# Editing a minibinder against a putative pre-16S rRNA nuclease

The starting design was a 64-residue minibinder that laid its third and fourth helices against a putative pre-16S rRNA nuclease from Pseudomonadota. Every structure and outcome here was computed, and none was measured.

Target sequence: MRSRNIVNWMGLDYGRRYIGVAIGHSVTQHASSIGTVSARKGVPDWKAIDQLVSEWQPCGFIIGYPTQLDGSEQKITRDVKLFRNHLHDRYQLPCIFVCEQLTTRAARDLSPKHAPKETIDAMSAAIILQQWFDEGMPSPNHDD

Starting binder sequence: SSLESLLSPEERKNYEKMKEKFKKAKNRADVLAIYVELGGGPLEPFFLALFSEWRRRMRRERAQ

This is the structural model for those sequences.
């Protein structure tokens, strides 16, 4: 029997107003941006996420984890952790963080300010998912 | 026999611009700016391929 598990992974770039969404197949390991989900004060539109999960049937989620060092915890980092926990509780699927590399503060200030934010958020999710593919689809320490 | 041969002349021109801009990109913000300018629509797979190449290069240069 031909048995090739072609599974989707869903990349997510969490934000307090928008969540970028990307999809990729484990065999091709190519990410594609597919859109955004709105959020209100950090609370995602879970019905919209439900629809995407139903449509794409992902086997797990890859979530961007911002890494910054300024001497204090960022509110967005806490919200990203809560988002990961809610995803896991809701769908019972693996949720894997991918650390985003930032080279300078000035580079953040050059973010595309003129582009539609939804387009940028969706591609940010695709970049996150593509990074995870390129790294060999790493998992955290194994759990039985 | 690359997927590049399937690009229209305009798409090919934009792909070449994209390659040149990736040579200068230093960070994620630069990469996203390239996408906004050039990388949408039919060029998205090419953008992501260049991103993967760019990331590998950045990791090698950092290791040196």
């Amino acid at each position: 029997m031909r048995s090739r598990n072609i599974v989707n992974w869903m990349g997510l770039d969490y934000g307090r107003r928008y969540i970028g969404v990307a999809i990729g197949h484990s065999v091709t390991q190519h990410a594609s941006s597919i859109g955004t989900v709105s959020a209100r004060k950090g609370v995602p539109d879970w019905k919209a996420i439900d629809q995407l999960v139903s449509e794409w049937q992902p086997c797990g989620f890859i979530i961007g984890y911002p890494t910054q060092l300024d001497g204090s915890e960022q509110k967005i980092t806490r919200d990203v952790k809560l988002f990961r926990n809610h995803l896991h509780d809701r769908y019972q699927l693996p949720c894997i963080f991918v650390c985003e590399q930032l080279t300078t503060r000035a580079a953040r200030d050059l973010s595309p300010k003129h582009a539609p934010k939804e387009t940028i958020d969706a591609m940010s999710a695709a970049i996150i998912l593509q990074q995870w593919f390129d790294e060999g689809m790493p998992s955290p320490n194994h759990d039985d | 026999s690359s997927l590049e041969s399937l690009l229209s002349p305009e798409e090919r021109k934009n792909y070449e611009k994209m390659k040149e801009k990736f040579k200068k990109a230093k960070n994620r913000a630069d990469v996203l700016a390239i996408y906004v300018e050039l990388g949408g629509g039919p060029l998205e797979p090419f953008f992501l391929a260049l991103f993967s190449e760019w990331r590998r290069r950045m990791r090698r240069e950092r290791a040196q």

Binder L32, Y35, F47, L48 and F51 covered a largely nonpolar stretch of target helix around M123 and I127, while A29 met target L110 and V36 met target A115 and I120. Polar contacts bordered this patch. Binder R28 formed a salt bridge with target E100 and a hydrogen bond to S124. Binder E44 and S52 hydrogen-bonded to target S33 and D134, respectively, and binder R55 and R59 paired with target E135.

Edited positions always belong to the binder. Each mutant was built from the current lead, initially the starting design, and compared with it.

## V to I at position 31, L to N at 32, A to M at 33, F to W at 51

With these edits, the complex was predicted to be less stable, and the starting design stayed. The mutant could not be placed reliably. L32 and F51 had both rested on target I127, so polar asparagine or bulky tryptophan may have fitted that greasy surface poorly.

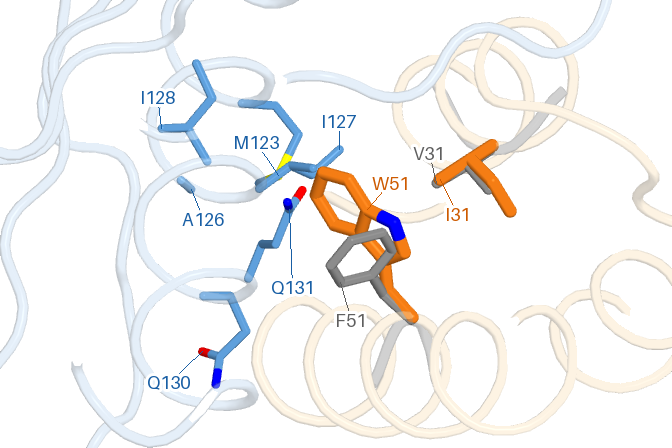
Binder edits at 51 and 31 overlaid on the earlier pose near target M123, I127 and Q130, with old side chains gray, new ones orange and target residues blue. These views use one predicted model apiece and draw its polar contacts as dashes; the text goes by what most predictions agree on, which may be fewer bonds.

## R to E at position 28, L to F at 32, F to M at 47, L to F at 48

In this mutant, the modelled association was weaker than in the current lead, with no dependable pose. Glutamate at 28 would repel target E100, which arginine had attracted. The other edits reshaped the cover over target M123 and I127, so charge was only one possible cause.

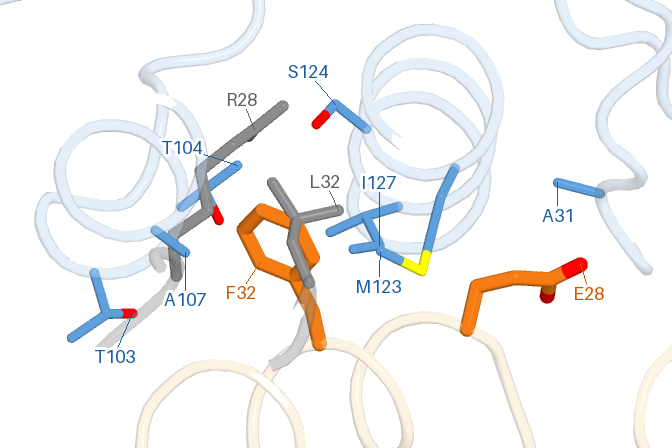
Binder edits at 32 and 28 near target A107, S124 and I127.

## N to T at position 27, A to Q at 33, V to A at 36, R to A at 62

With these edits in place, predicted binding was far stronger, and the mutant became the current lead. A36 kept target I120 and exchanged A115 for P112, Q33 brushed target L110, and positions 27 and 62 stayed clear of the target.

Binder R28 gained a hydrogen bond to target Q131 and L32 reached target S124, although Y35 lost T119. The smaller alanine may have let helix 3 settle more snugly, but no edit was tested alone.

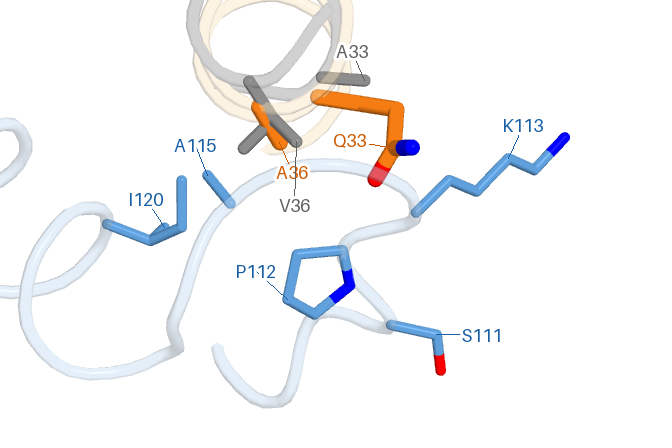
Binder edits at 36 and 33 near target P112, A115 and I120.

## L to Y at position 3, S to D at 5, D to E at 30

Engineered into the current lead, these edits tightened predicted binding and were carried forward. Positions 3 and 5 lay in helix 1 and position 30 in helix 3, and none touched the target steadily before or after. Binder F47 even lost target I127, so the contacts did not explain the gain.

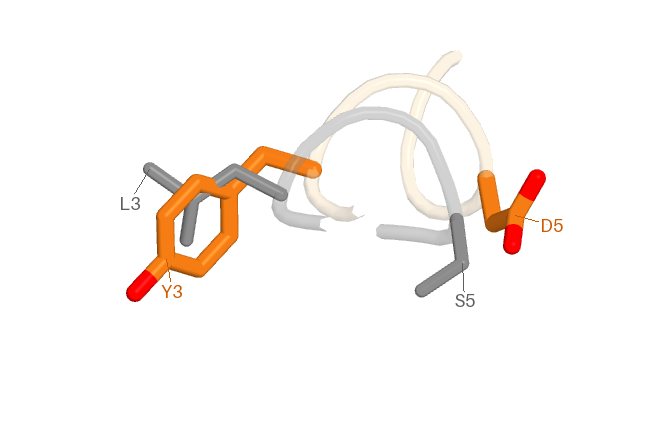
Binder edits at 3 and 5, with no target residue close enough to draw.

## A to T at position 29, E to Y at 44, F to L at 47, F to L at 51

The computed verdict was greatly reduced binding, without a trustworthy pose. E44 had hydrogen-bonded to target S33, including its backbone, an arrangement tyrosine would struggle to copy. The leucines also offered less surface than the rings that had covered target M123 and I127, and threonine added bulk where A29 had met target A106.

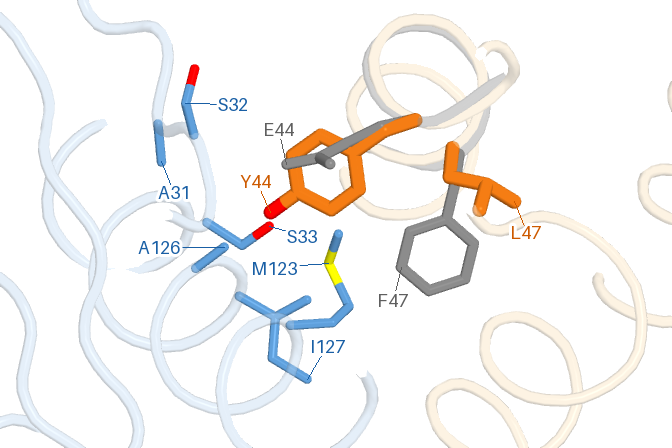
Binder edits at 44 and 47 overlaid on the earlier pose near target S33 and M123.

## Y to R at position 35, A to P at 36, E to S at 44

Given these edits, the complex was expected to be much less stable, and its arrangement was uncertain. Arginine brought charge where Y35 had lain on target T119, I120 and M123. Proline, lacking a backbone NH, could have disrupted helix 3, and serine was probably too short to reach target S33.

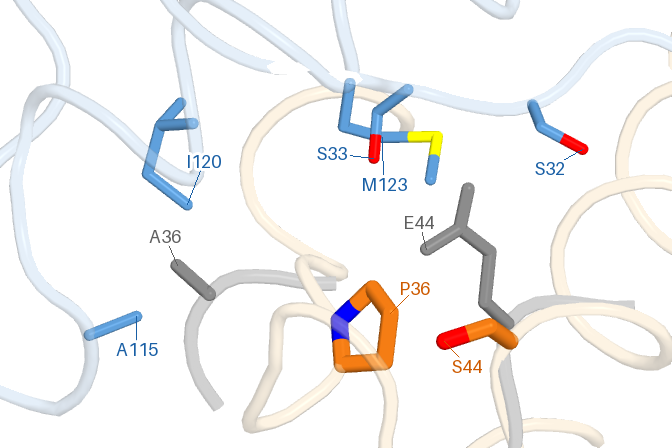
Binder edits at 36 and 44 overlaid on the earlier pose near target S33 and I120.

## R to V at position 28

In this mutant, the predicted interaction was far weaker than in the current lead. R28 had paired with target E100, lain against I127 and hydrogen-bonded to Q131, whereas valine met only T104. Binder L32 lost target M123 and S124, and A36 lost I120. New contacts from L32 to target T104 and F47 to I127 did not compensate.

This lone edit suggested that arginine's reach and polar tip helped hold helix 3 in position.

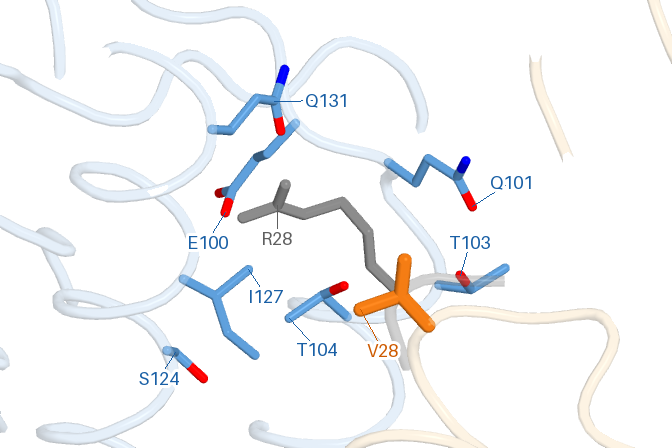
The binder edit at 28 near target E100, T104 and Q131.

## V to L at position 31

With leucine in place, modelled binding was stronger, and this mutant became the current lead. Neither side chain made steady target contact. Leucine suits helices better than beta-branched valine and may have steadied helix 3, although the contacts offered no evidence for this.

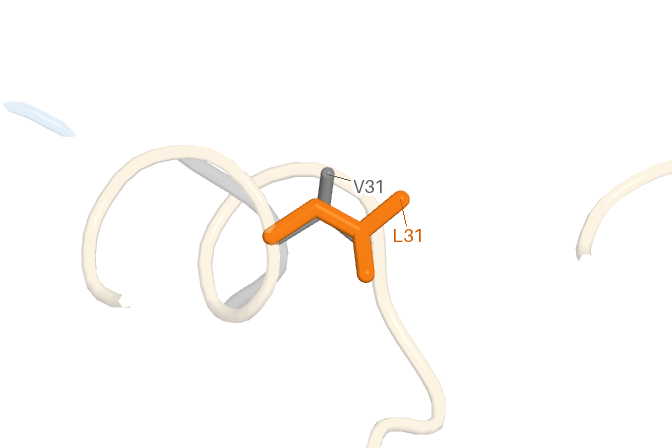
The binder edit at 31, with no target residue close enough to draw.

## R to N at position 28, L to A at 32, Y to L at 35, S to N at 52

Introduced into the current lead, these edits sharply loosened predicted binding and left the pose unresolved. L32 had nestled among target A107, M123, S124 and I127, a space alanine could hardly fill. The ring on target T119 and M123 was also gone, and the residues hydrogen-bonding to target Q131 and D134 had both changed.

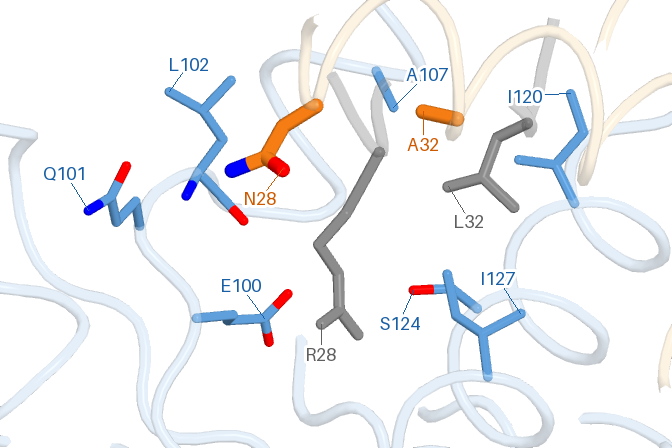
Binder edits at 32 and 28 overlaid on the earlier pose near target E100, A107 and I127.

## K to R at position 26, R to V at 28, F to M at 47, F to Y at 51

The prediction here was greatly reduced binding. V28 met target L102, T104 and I127 but could not hydrogen-bond to Q131. Y51 also lost Q131, and binder L32 lost target S124. M47 retained target M123 and I127, and loop position 26 stayed out of contact. Valine at 28, already costly alone, was a likely contributor.

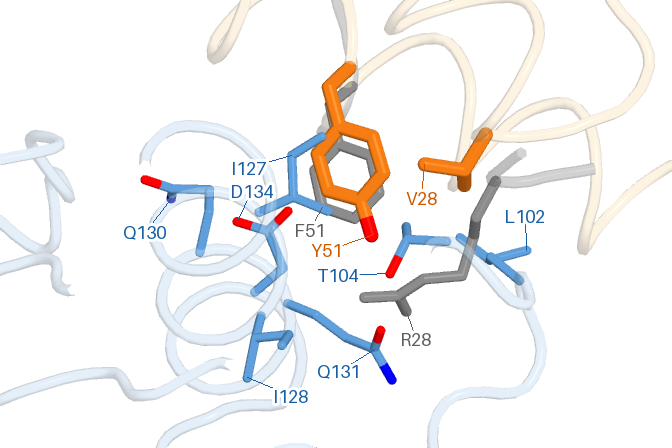
Binder edits at 51 and 28 near target T104, I127 and Q131.

## R to Q at position 28, F to Y at 51, R to Y at 59

Carrying these edits, the binder was predicted to form a much less stable complex, with no reliable placement. Glutamine can donate hydrogen bonds, but is shorter than arginine and may have missed target Q131. Y51 added a hydroxyl to the ring that had covered target I127, while R59 had only grazed target E135.

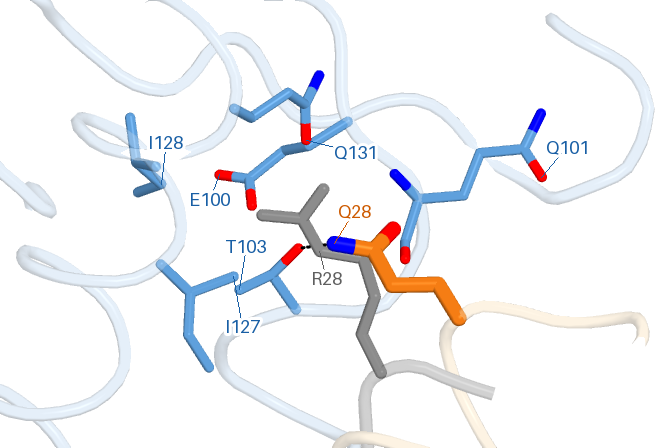
The binder edit at 28 near target E100, I127 and Q131.

## Q to D at position 33, F to W at 51, R to K at 59

In this mutant, the computed association was far weaker. W51 kept phenylalanine's partners, target I127, Q130 and Q131, but D33 gave up target L110 and merely grazed H114, and K59 had no steady partner. Binder R28 lost its hydrogen bond, and L32 lost target M123 and S124. Either the larger ring or the short, charged aspartate might have unsettled helix 3.

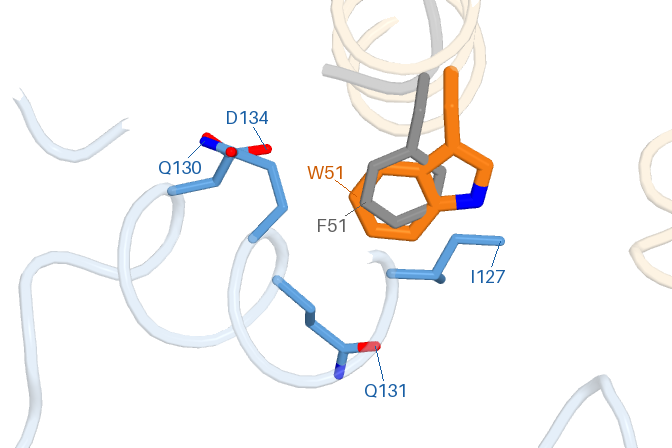
The binder edit at 51 near target I127, Q130 and Q131.

## L to I at position 32, F to Y at 47, R to N at 55, R to S at 59

With these edits in place, binding was expected to be far weaker, and no convincing pose emerged. Neutral N55 could not keep the salt bridge to target E135, and S59 offered no replacement charge. Isoleucine's different branching and tyrosine's hydroxyl may also have disturbed the fit around target M123 and I127.

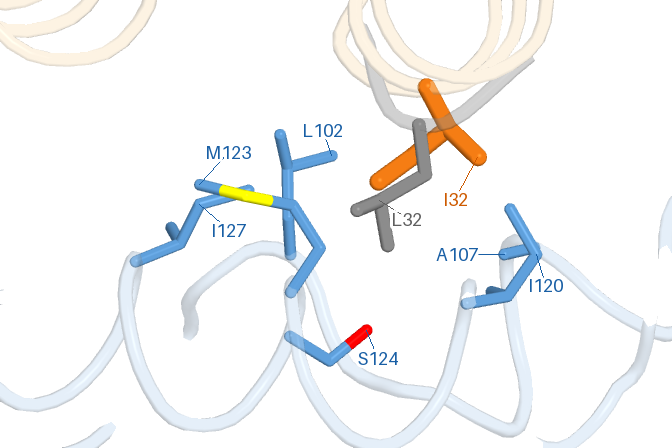
The binder edit at 32 near target A107, M123 and I127.

## R to V at position 28, L to I at 31, P to A at 42, F to Y at 51

Built into the current lead, these edits greatly loosened modelled binding. V28 met target T103 in place of the hydrogen bond to Q131, and Y51 kept only target I127. Position 31 and loop position 42 remained out of contact. As in the earlier V28 mutants, binder L32 lost target S124, suggesting that its seating depended on position 28.

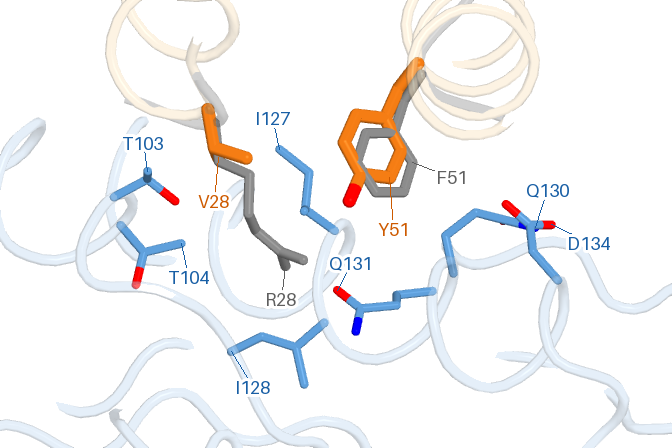
Binder edits at 28 and 51 near target T103, I127 and Q131.

## A to N at position 36

The predicted verdict was greatly reduced binding, and this edit alone left the pose uncertain. Alanine's methyl group had rested on target I120. Asparagine is larger, more polar and less suited to helices, so it probably matched this nonpolar spot poorly.

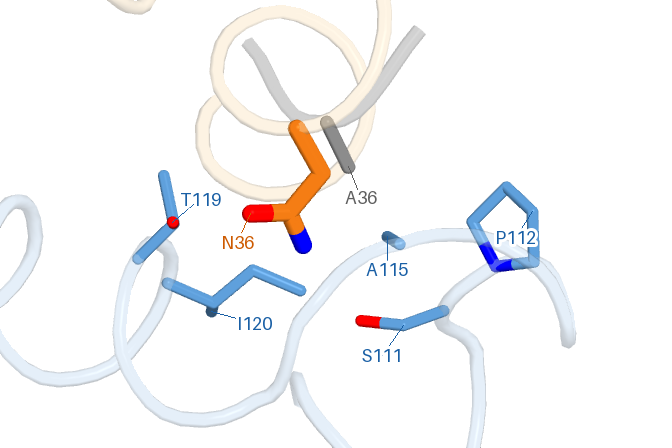
The binder edit at 36 overlaid on the earlier pose near target P112, A115 and I120.

## A to P at position 29, L to A at 32, Y to N at 35, F to W at 51

With these edits, the modelled complex was much less stable and had no settled arrangement. Proline risked distorting helix 3 where A29 had met target A107. A32 and N35 stripped away much of the cover over target M123, and the effect of W51 could not be separated from these losses.

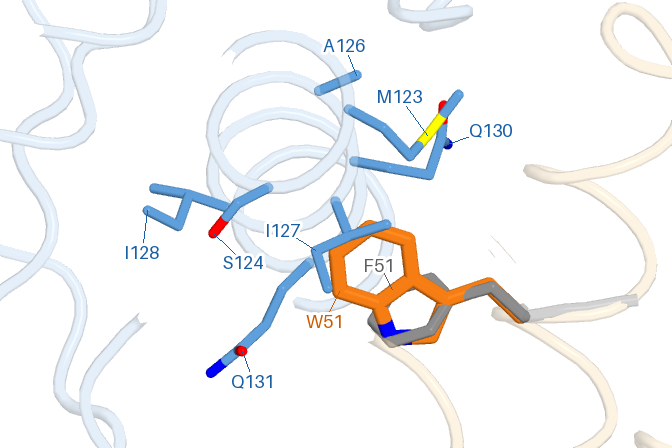
The binder edit at 51 overlaid on the earlier pose near target I127, Q130 and Q131.

## R to N at position 28, Y to F at 35, A to V at 36, F to L at 51

In this mutant, the predicted interaction was far weaker, and the binder shifted. N28 only skimmed target Q101 and L102, L51 only skimmed L102 and I127, and V36 lost I120. F35 kept target T119 and M123 and added I127. Binder L32 lost target M123, while R55 traded its E135 salt bridge for contact with D134. The shorter side chains at 28 and 51 may have let the helices slide.

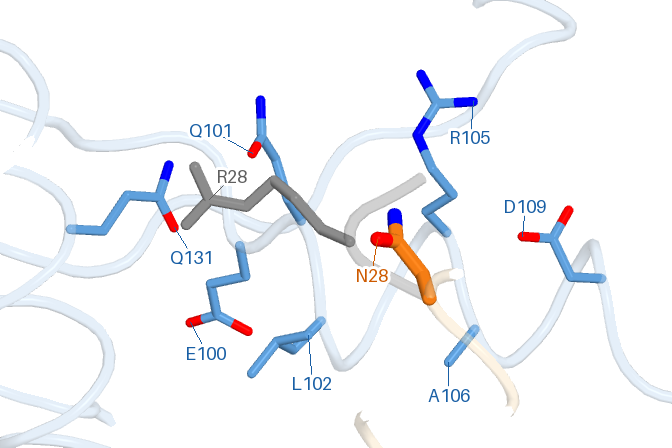
The binder edit at 28 near target Q101, L102 and Q131.

## What the predictions favored

The best design was the lead established by V to L at position 31. It also carried Y3, D5, T27, E30, Q33, A36 and A62, had a confidently modelled interface, and was predicted to bind far better than the start.

Final binder sequence: SSYEDLLSPEERKNYEKMKEKFKKAKTRAELLQIYAELGGGPLEPFFLALFSEWRRRMRREAAQ

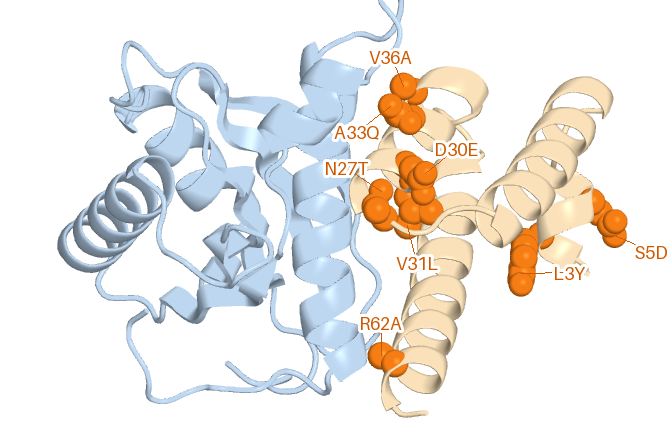
The final complex, with the target pale blue, the binder pale orange and side chains differing from the start as orange spheres.

The predictions favored a close-fitting hydrophobic cover over target M123 and I127: binder L32 and L48, with aromatic Y35, F47 and F51. Beside it, small alanines at 29 and 36 met target A107 and I120, and Q33 lay on L110. At the rim, they favored long R28 reaching target Q131, E44 accepting hydrogen bonds from target S33, S52 donating one to D134, and positive R55 pairing with E135.

The clearest things to avoid were valine at 28 and asparagine at 36, each predicted to be very costly alone. Mutants that reshaped the hydrophobic cover, removed rim contacts or put proline in helix 3 also fared poorly, though always with several edits at once. The predictions favored keeping these contact residues while refining their surroundings, as with leucine at 31.